The target is MotX, a sodium-type polar flagellar protein from Gammaproteobacteria.

Target sequence: MCVDQDVELGLYYMENAAHQGLPAALEQLGRYYSRGTLVQQDKERAIPYLREAAAMGNLNARIQLAELLLRDYGSPLDYEDAYRWLYNSVTADQRTHNRIALLRQGLERRMPENIIARAKRRETFW

Starting binder sequence: MNFWRRSPEEMEKFLSSQIRFFREEGPEKAVKRMFDYVYRDLLYYPPEEAKAIIRRLIRKFRNDRYVYRVLRRILRALEEEERR

Predicted structure:
Amino acid sequence: MCVDQDVELGLYYMENAAHQGLPAALEQLGRYYSRGTLVQQDKERAIPYLREAAAMGNLNARIQLAELLLRDYGSPLDYEDAYRWLYNSVTADQRTHNRIALLRQGLERRMPENIIARAKRRETFW
Amino acid sequence: MNFWRRSPEEMEKFLSSQIRFFREEGPEKAVKRMFDYVYRDLLYYPPEEAKAIIRRLIRKFRNDRYVYRVLRRILRALEEEERR
């Protein structure tokens, strides 16, 4: 059917863009796996896509990653990196700023203090 | 505390699933992502637990030459990190 062909073609192009490392495509594919849009829902599979987009500065991906962590998905590396990325995120939108602050508070309640302190220091990637 | 960090057994299962996902995207990406994520995740564990986890993964993936070689490189990296 025409709808199925259009959907499959669009997903194909987005997957190719994500595999080339484009942040918007990575974030969108992560969203699709997180919600089960056009693919079978798989929140653990969403995380690698969201991490890659988040590392490149995609704010939506950073927020979505933190939301998955607060729903008990992901790993310790995801916690520290998501916290660090949100801590260093800047936005002019007050609603988004408040959302980021709440997400950081949620992550803090789950993380050891020494990891939180490390995430707040200037970045080292070792 | 443990809420954010999986038991060694749960972590091995989680990493196995992640490795399979990475491998589906091609061997080059799988190698890169394994170092960027599997190695760094294991650094959150005491060295002996981290090495036990990686050794179980090595045995599990012994028939996938690309994954196997990267996992052995990760084991060596964990041993090097332990000396610090």
């Amino acid at each position: 059917m025409c709808v199925d062909q259009d959907v499959e073609l669009g997903l194909y192009y987005m997957e190719n863009a994500a595999h080339q490392g484009l942040p918007a495509a990575l974030e969108q594919l992560g969203r699709y796996y997180s919600r089960g849009t056009l693919v079978q829902q798989d929140k653990e599979r969403a995380i690698p896509y969201l991490r890659e987009a988040a590392a490149m500065g995609n704010l939506n991906a950073r927020i979505q990653l933190a939301e998955l962590l607060l729903r008990d998905y992901g790993s310790p590396l995801d916690y520290e990196d998501a916290y660090r990325w949100l801590y260093n995120s800047v936005t002019a939108d007050q609603r988004t700023h408040n959302r980021i602050a709440l997400l950081r508070q949620g992550l803090e309640r789950r993380m050891p203090e020494n990891i939180i302190a490390r995430a707040k220091r200037r970045e080292t990637f070792w | 505390m443990n809420f954010w960090r999986r038991s060694p057994e749960e972590m091995e299962k989680f990493l196995s699933s992640q490795i399979r996902f990475f491998r589906e995207e091609g061997p080059e990406k799988a190698v890169k992502r394994m170092f960027d994520y599997v190695y760094r995740d294991l650094l959150y564990y005491p060295p002996e637990e981290a090495k036990a986890i990686i050794r179980r993964l090595i045995r599990k993936f012994r028939n996938d030459r690309y994954v196997y070689r990267v996992l052995r490189r990760i084991l060596r990296a964990l041993e090097e990190e332990e000396r610090r």

All structures and outcomes described here are computed, and none has been measured experimentally.

The first step makes the changes R5F+D41R. Binder Arg5 rests against target Pro76, while binder Asp41 hydrogen-bonds to target Ser75 and the backbone of Leu77. In this variant, the predicted interaction is greatly weakened. No reliable binding pose emerges. A long arginine may be unable to replace the short-range bonds of aspartate, although the two changes cannot be separated.

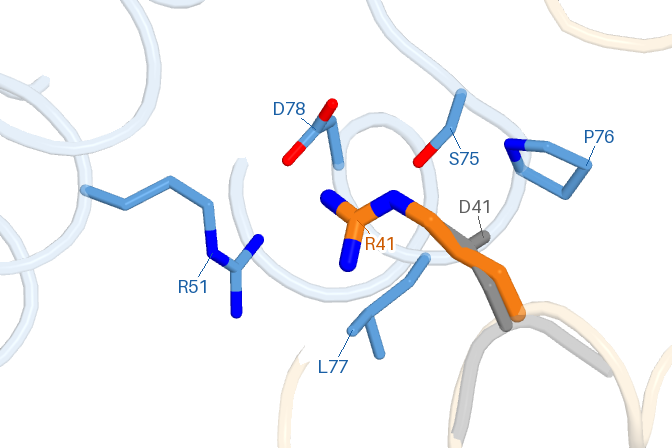
D41R overlaid on the earlier pose near target Ser75 and Leu77, with the old side chain gray, the new one orange and target residues blue. Here and below, any dashes link polar atoms that lie close in one sampled model; the discussion ignores those that don't recur across predictions.

The starting design remains the baseline for R6L+D36I. Binder Arg6 forms a salt bridge with target Glu44 and a hydrogen bond to the Gly74 backbone; binder Asp36 only grazes target Leu77. The binder bearing these changes is predicted to bind far worse than the baseline, and its placement is uncertain. Leucine can make neither of the arginine's polar contacts, which may explain part of the loss.

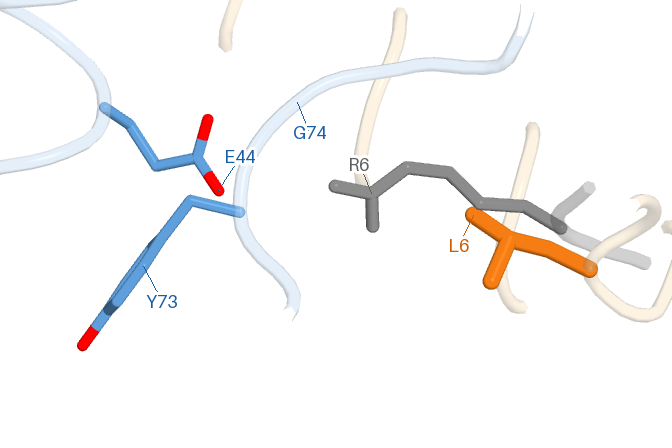
R6L beside target Glu44, Tyr73 and Gly74.

Next comes F14G+L43I. Phe14, in the binder's first helix, lies against target Glu44, Gly74 and Ser75, whereas binder Leu43 has no persistent target contact. The computed effect on binding is strongly unfavorable, with no dependable pose. Glycine removes the whole aromatic side chain and tends to destabilize helices, making it the likelier cause.

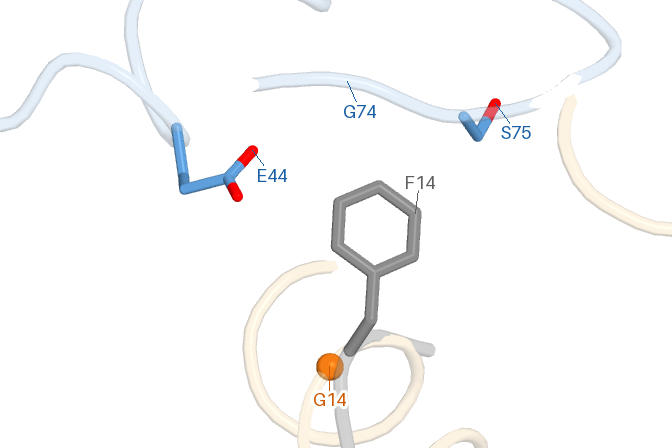
F14G overlaid on the earlier pose near target Glu44, Gly74 and Ser75.

D36V+Y44M alters the binder's second helix, where Asp36 brushes target Leu77 and Tyr44 covers target Pro76 and Leu77 while hydrogen-bonding to Glu80. Introducing the pair is expected to lower binding sharply. The complex cannot be modelled with confidence. Methionine lacks tyrosine's ring and hydroxyl, and valine suits helices poorly, so either could contribute.

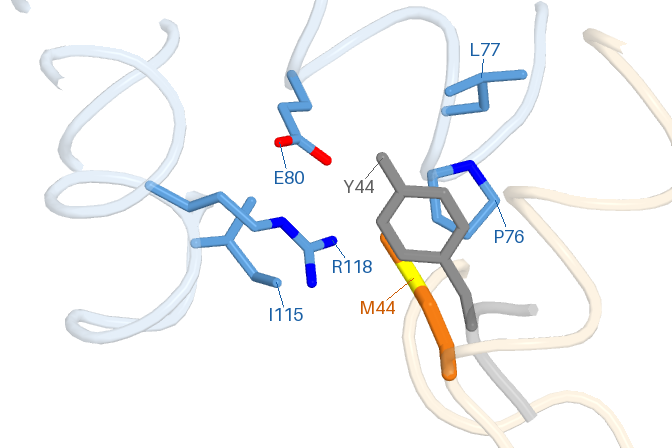
Y44M near target Pro76, Leu77 and Glu80.

In R33Q+E48K, binder Arg33 starts in a salt bridge with target Glu52, and binder Glu48 has no regular partner on the target. Predicted binding rises, and this variant becomes the baseline. Gln33 hardly reaches Glu52, and Lys48 makes no lasting contact. Elsewhere, binder Phe22 loses its packing against target Pro48, but binder Tyr37 gains hydrogen bonds to target Ser75 and Asp78 and settles against Leu77. The benefit may therefore be indirect, and neither change can be credited alone.

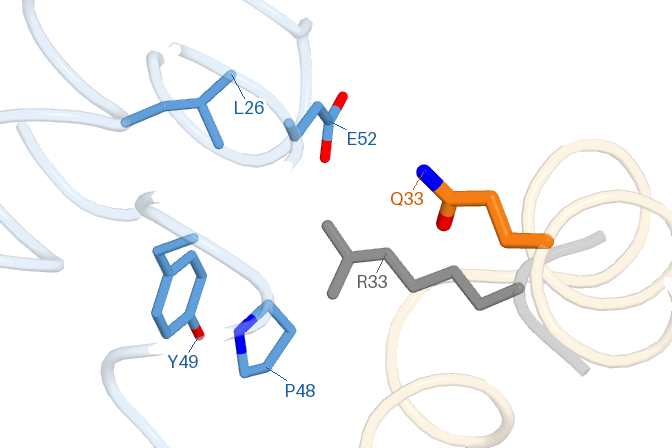
R33Q near target Pro48, Tyr49 and Glu52.

E25L+D36N replaces binder Glu25, now hydrogen-bonded to target His19, and Asp36, at the fringe of target Leu77. The modelled interaction is much weaker. Leu25 finds no stable contact, while Asn36 remains marginal. Binder Tyr37 loses both its hydrogen bonds, and binder Lys29 its salt bridge to target Glu52, suggesting a wider disturbance. Every Asp36 substitution so far belongs to a poor variant, which may indicate a role that its contacts do not reveal.

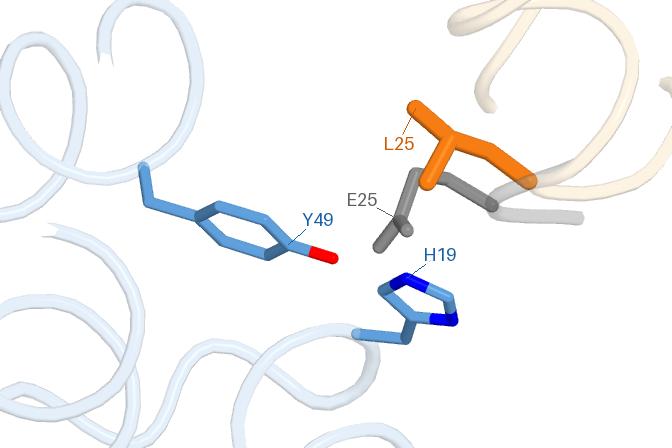
E25L beside target His19 and Tyr49.

F3R+Q33M changes two lightly engaged binder residues, Phe3 near target Arg110 and Gln33 near target Glu52. This binder is predicted to hold the target about as well as the baseline, which is kept. Arg3 lies against target Asp72, and Met33 has no consistent contact. Binder Trp4, Arg5 and Tyr44 gain packing, perhaps offsetting the loss of the bond between binder Tyr37 and target Ser75.

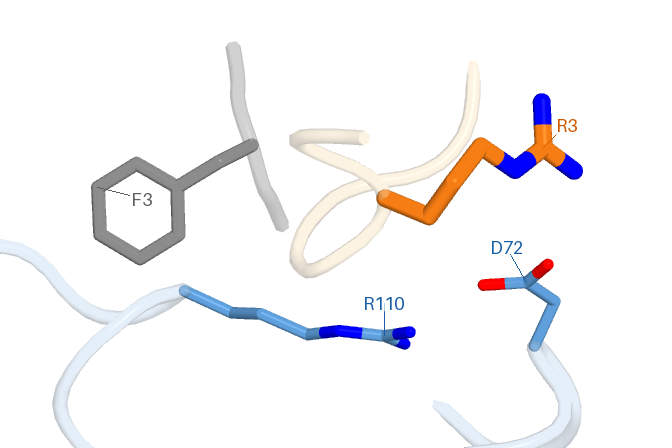
F3R near target Asp72 and Arg110, with the old binder overlaid on the new pose.

The following step is E25I+D41N. Binder Glu25 bonds to target His19, and binder Asp41 bonds to target Ser75 and the Leu77 backbone while also packing against Leu77. The computed effect is neutral, and neither change is retained. Ile25 leans on His19, and Asn41 reproduces all the contacts of aspartate. Position 41 thus appears not to need a negative charge, and position 25 can accept a nonpolar residue.

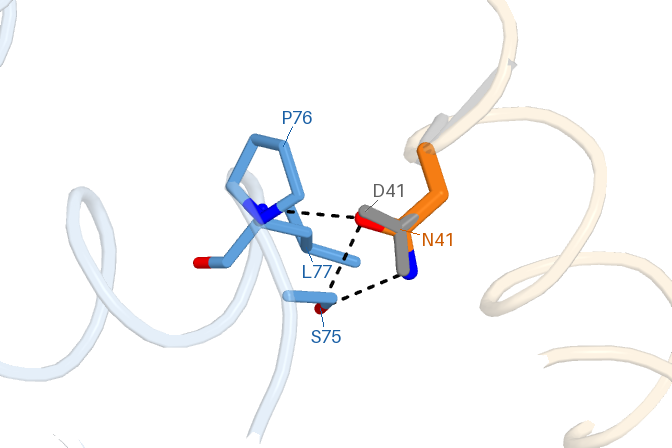
D41N beside target Ser75, Pro76 and Leu77.

F21M+E24R involves two binder residues that meet target Arg45: Phe21 packs against it and against Pro48 and Tyr49, while Glu24 forms a salt bridge with it. These changes are predicted to lower binding. Met21 touches target Glu44 and Arg45 but leaves Pro48 and Tyr49, and Arg24 puts a positive charge beside Arg45. Lost ring packing and charge repulsion are both plausible causes.

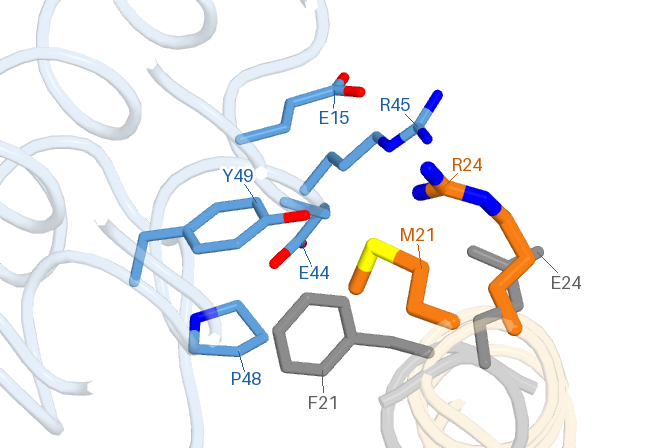
F21M+E24R around target Glu44, Arg45, Pro48 and Tyr49.

E25F+D41Y puts aromatic rings in place of binder Glu25, the partner of target His19, and Asp41, the partner of target Ser75 and Leu77. Binding drops steeply in the model, which yields no trustworthy pose. Since asparagine is tolerated at position 41, tyrosine may simply be too large there, though Phe25 could share responsibility.

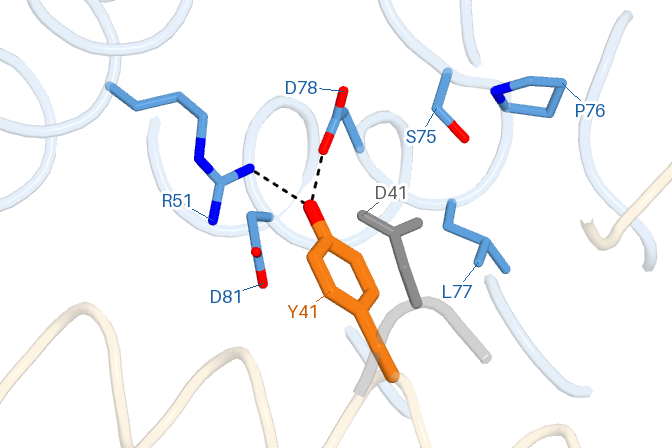
D41Y near target Ser75, Leu77 and Asp78.

Y37R+D41Q changes residues a helical turn apart. Binder Tyr37 packs against target Arg51, Leu77 and Asp78 and bonds to Ser75 and Asp78; binder Asp41 also engages Ser75 and Leu77. The predicted interaction is severely weakened, leaving the pose unresolved. Arginine would bring a like charge toward Arg51, and glutamine, one carbon longer than asparagine, may overshoot the hydrogen-bonding site.

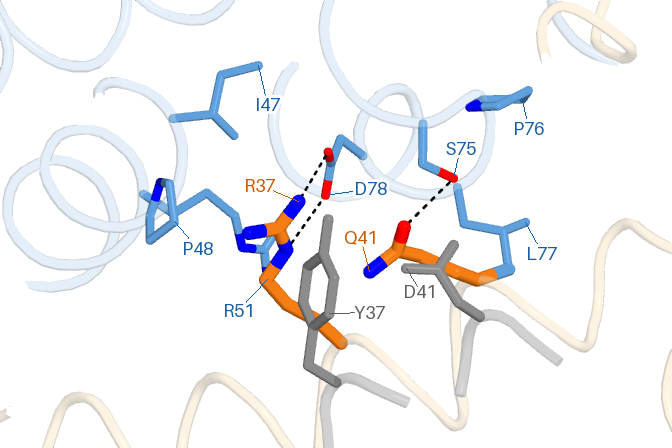
Y37R+D41Q near target Arg51, Ser75, Leu77 and Asp78.

R40H is a single change. Binder Arg40 touches target Leu77 and forms a salt bridge with Asp81, but also sits close to the positive Arg51 and Arg84. The variant is expected to bind about as well as the baseline and is not adopted. His40 keeps only the Leu77 contact, so the lost attraction and the relieved repulsion may roughly cancel.

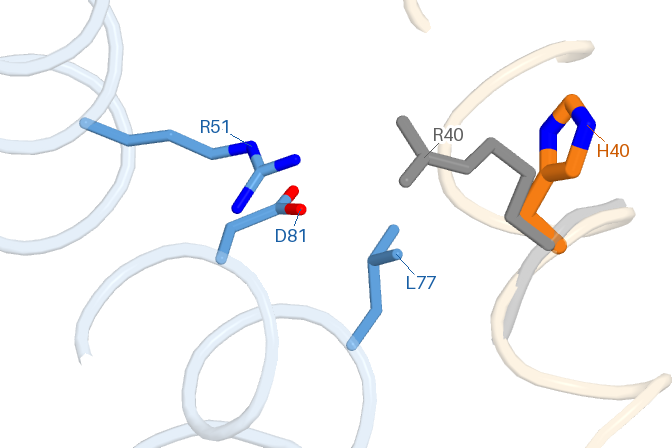
R40H among target Arg51, Leu77 and Asp81.

R5L concerns a binder loop residue that has no sustained target contact in the present baseline. The computed effect on binding is favorable, and Leu5 is carried forward. Leucine packs against target Pro76. Its compact, nonpolar side chain probably suits the proline ring better than a flexible, charged arginine, and here the gain belongs to one change alone.

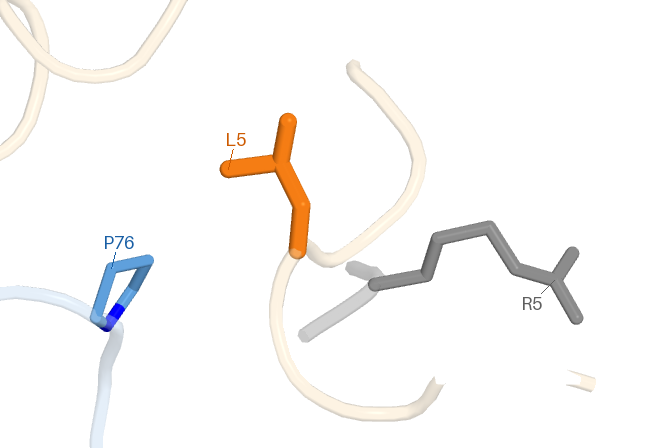
R5L beside target Pro76.

L5F+F14Q replaces binder Leu5, on target Pro76, and binder Phe14, on target Glu44, Gly74 and Ser75. The pair is predicted to reduce binding greatly. Phe5 has no enduring contact, and Gln14 keeps Glu44 and Gly74 but loses Ser75. Binder Phe21 and Arg40 also part from target Arg45 and Asp81, respectively. Together with the glycine variant, this suggests that position 14 needs its ring, although Phe5 has likewise appeared in two poor variants.

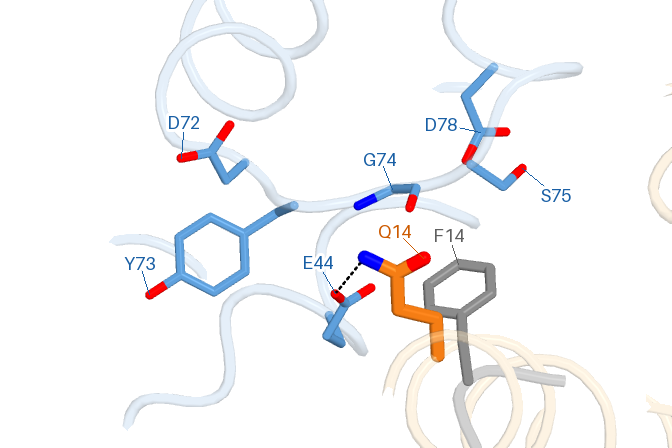
F14Q near target Glu44, Gly74 and Ser75.

In F22R+D41N, binder Phe22 initially just skims target Pro48, and binder Asp41 holds target Ser75 and Leu77. Modelled binding rises, and both changes enter the baseline. Asn41 preserves the aspartate's contacts, while Arg22 packs against Pro48 despite approaching the like charge of target Arg51. Binder Met11, Phe14 and Phe21 gain contacts with target Pro76, Ile47 and Glu44, respectively, although Leu5 leaves Pro76 and Phe21 leaves Tyr49. A modest reseating of the first helix could explain the gain, but neither change is tested alone.

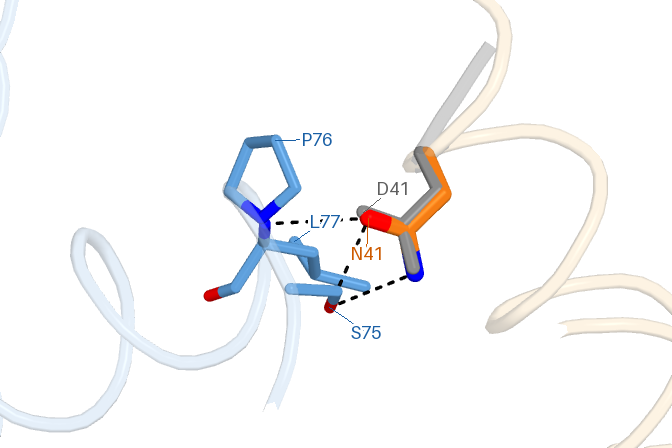
D41N against target Ser75, Pro76 and Leu77.

F3K+F21Y alters binder Phe3, now against target Asp72 and Arg110, and binder Phe21, against target Glu44, Arg45 and Pro48. The predicted interaction is preserved, and the baseline stands. Lys3 retains only Asp72, while Tyr21 keeps the ring's packing and adds a hydrogen bond to target Asp42. Position 3 again seems permissive, and position 21 appears to accept either ring.

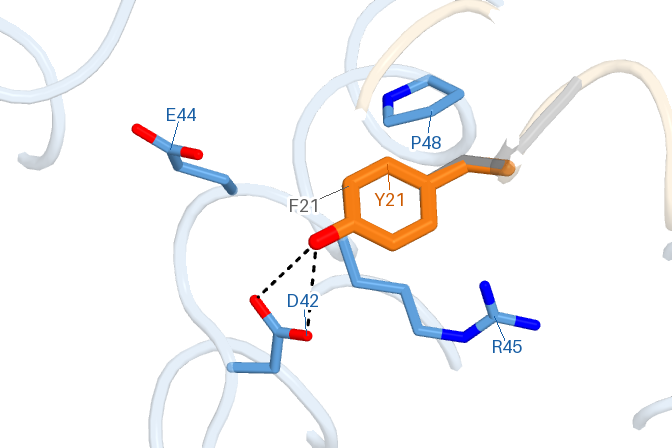
F21Y near target Asp42, Glu44, Arg45 and Pro48.

E24N+Y44E replaces binder Glu24, salt-bridged to target Arg45, and binder Tyr44, which contacts target Pro76, Leu77 and Glu80. This binder is predicted to bind far worse than the baseline, with no credible pose. Asparagine cannot form the salt bridge, and glutamate would exchange ring packing for a negative charge near the target's Glu80. Either may be costly.

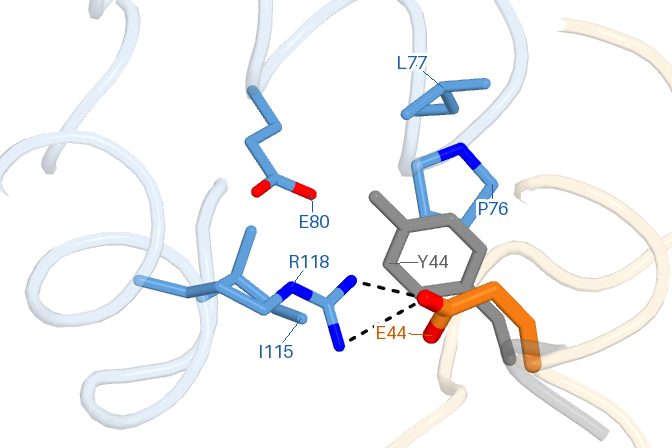
Y44E near target Pro76, Leu77 and Glu80.

The best design overall carries R5L+F22R+R33Q+D41N+E48K. It is predicted to bind far better than the starting design, and its interface is modelled with confidence.

Final binder sequence: MNFWLRSPEEMEKFLSSQIRFRREEGPEKAVKQMFDYVYRNLLYYPPKEAKAIIRRLIRKFRNDRYVYRVLRRILRALEEEERR

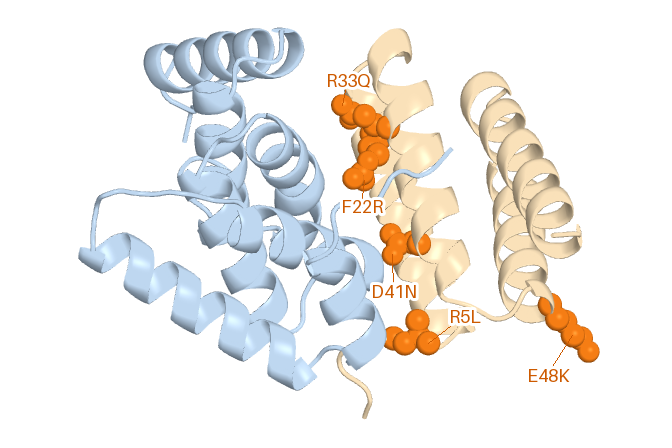
The final complex, with the target pale blue, the binder pale orange and side chains that differ from the start as orange spheres.

The predictions favor a binder that surrounds the target's stretch from Gly74 to Glu80 with rings and short hydrogen-bonding groups. Binder Phe14 covers Gly74 and Ser75, while Tyr37 and Tyr44 combine packing on Leu77 with hydrogen bonds to neighboring polar residues. Position 41 suits asparagine or aspartate, sized to reach target Ser75 and the Leu77 backbone. In the binder's loop, leucine is preferred to arginine at position 5, Arg6 bonds to the target's Gly74 backbone, and the untested Trp4 spans target Pro76, Tyr79, Met111, Pro112 and Ile115.

Around target Arg45 and Pro48, the predictions favor an aromatic residue at binder position 21 and glutamate at 24. Arg22, Gln33 and Lys48 are supported only as members of pairs, while positions 3, 33 and 40 tolerate alternatives. The models argue against longer side chains at 41, removal of the rings at 14, 21, 37 or 44, replacement of Arg6 or Asp36, phenylalanine at 5, and like charges at 24 and 44 facing target Arg45 and Glu80. These cautions all rest on paired changes, so the cost of each alone remains an inference.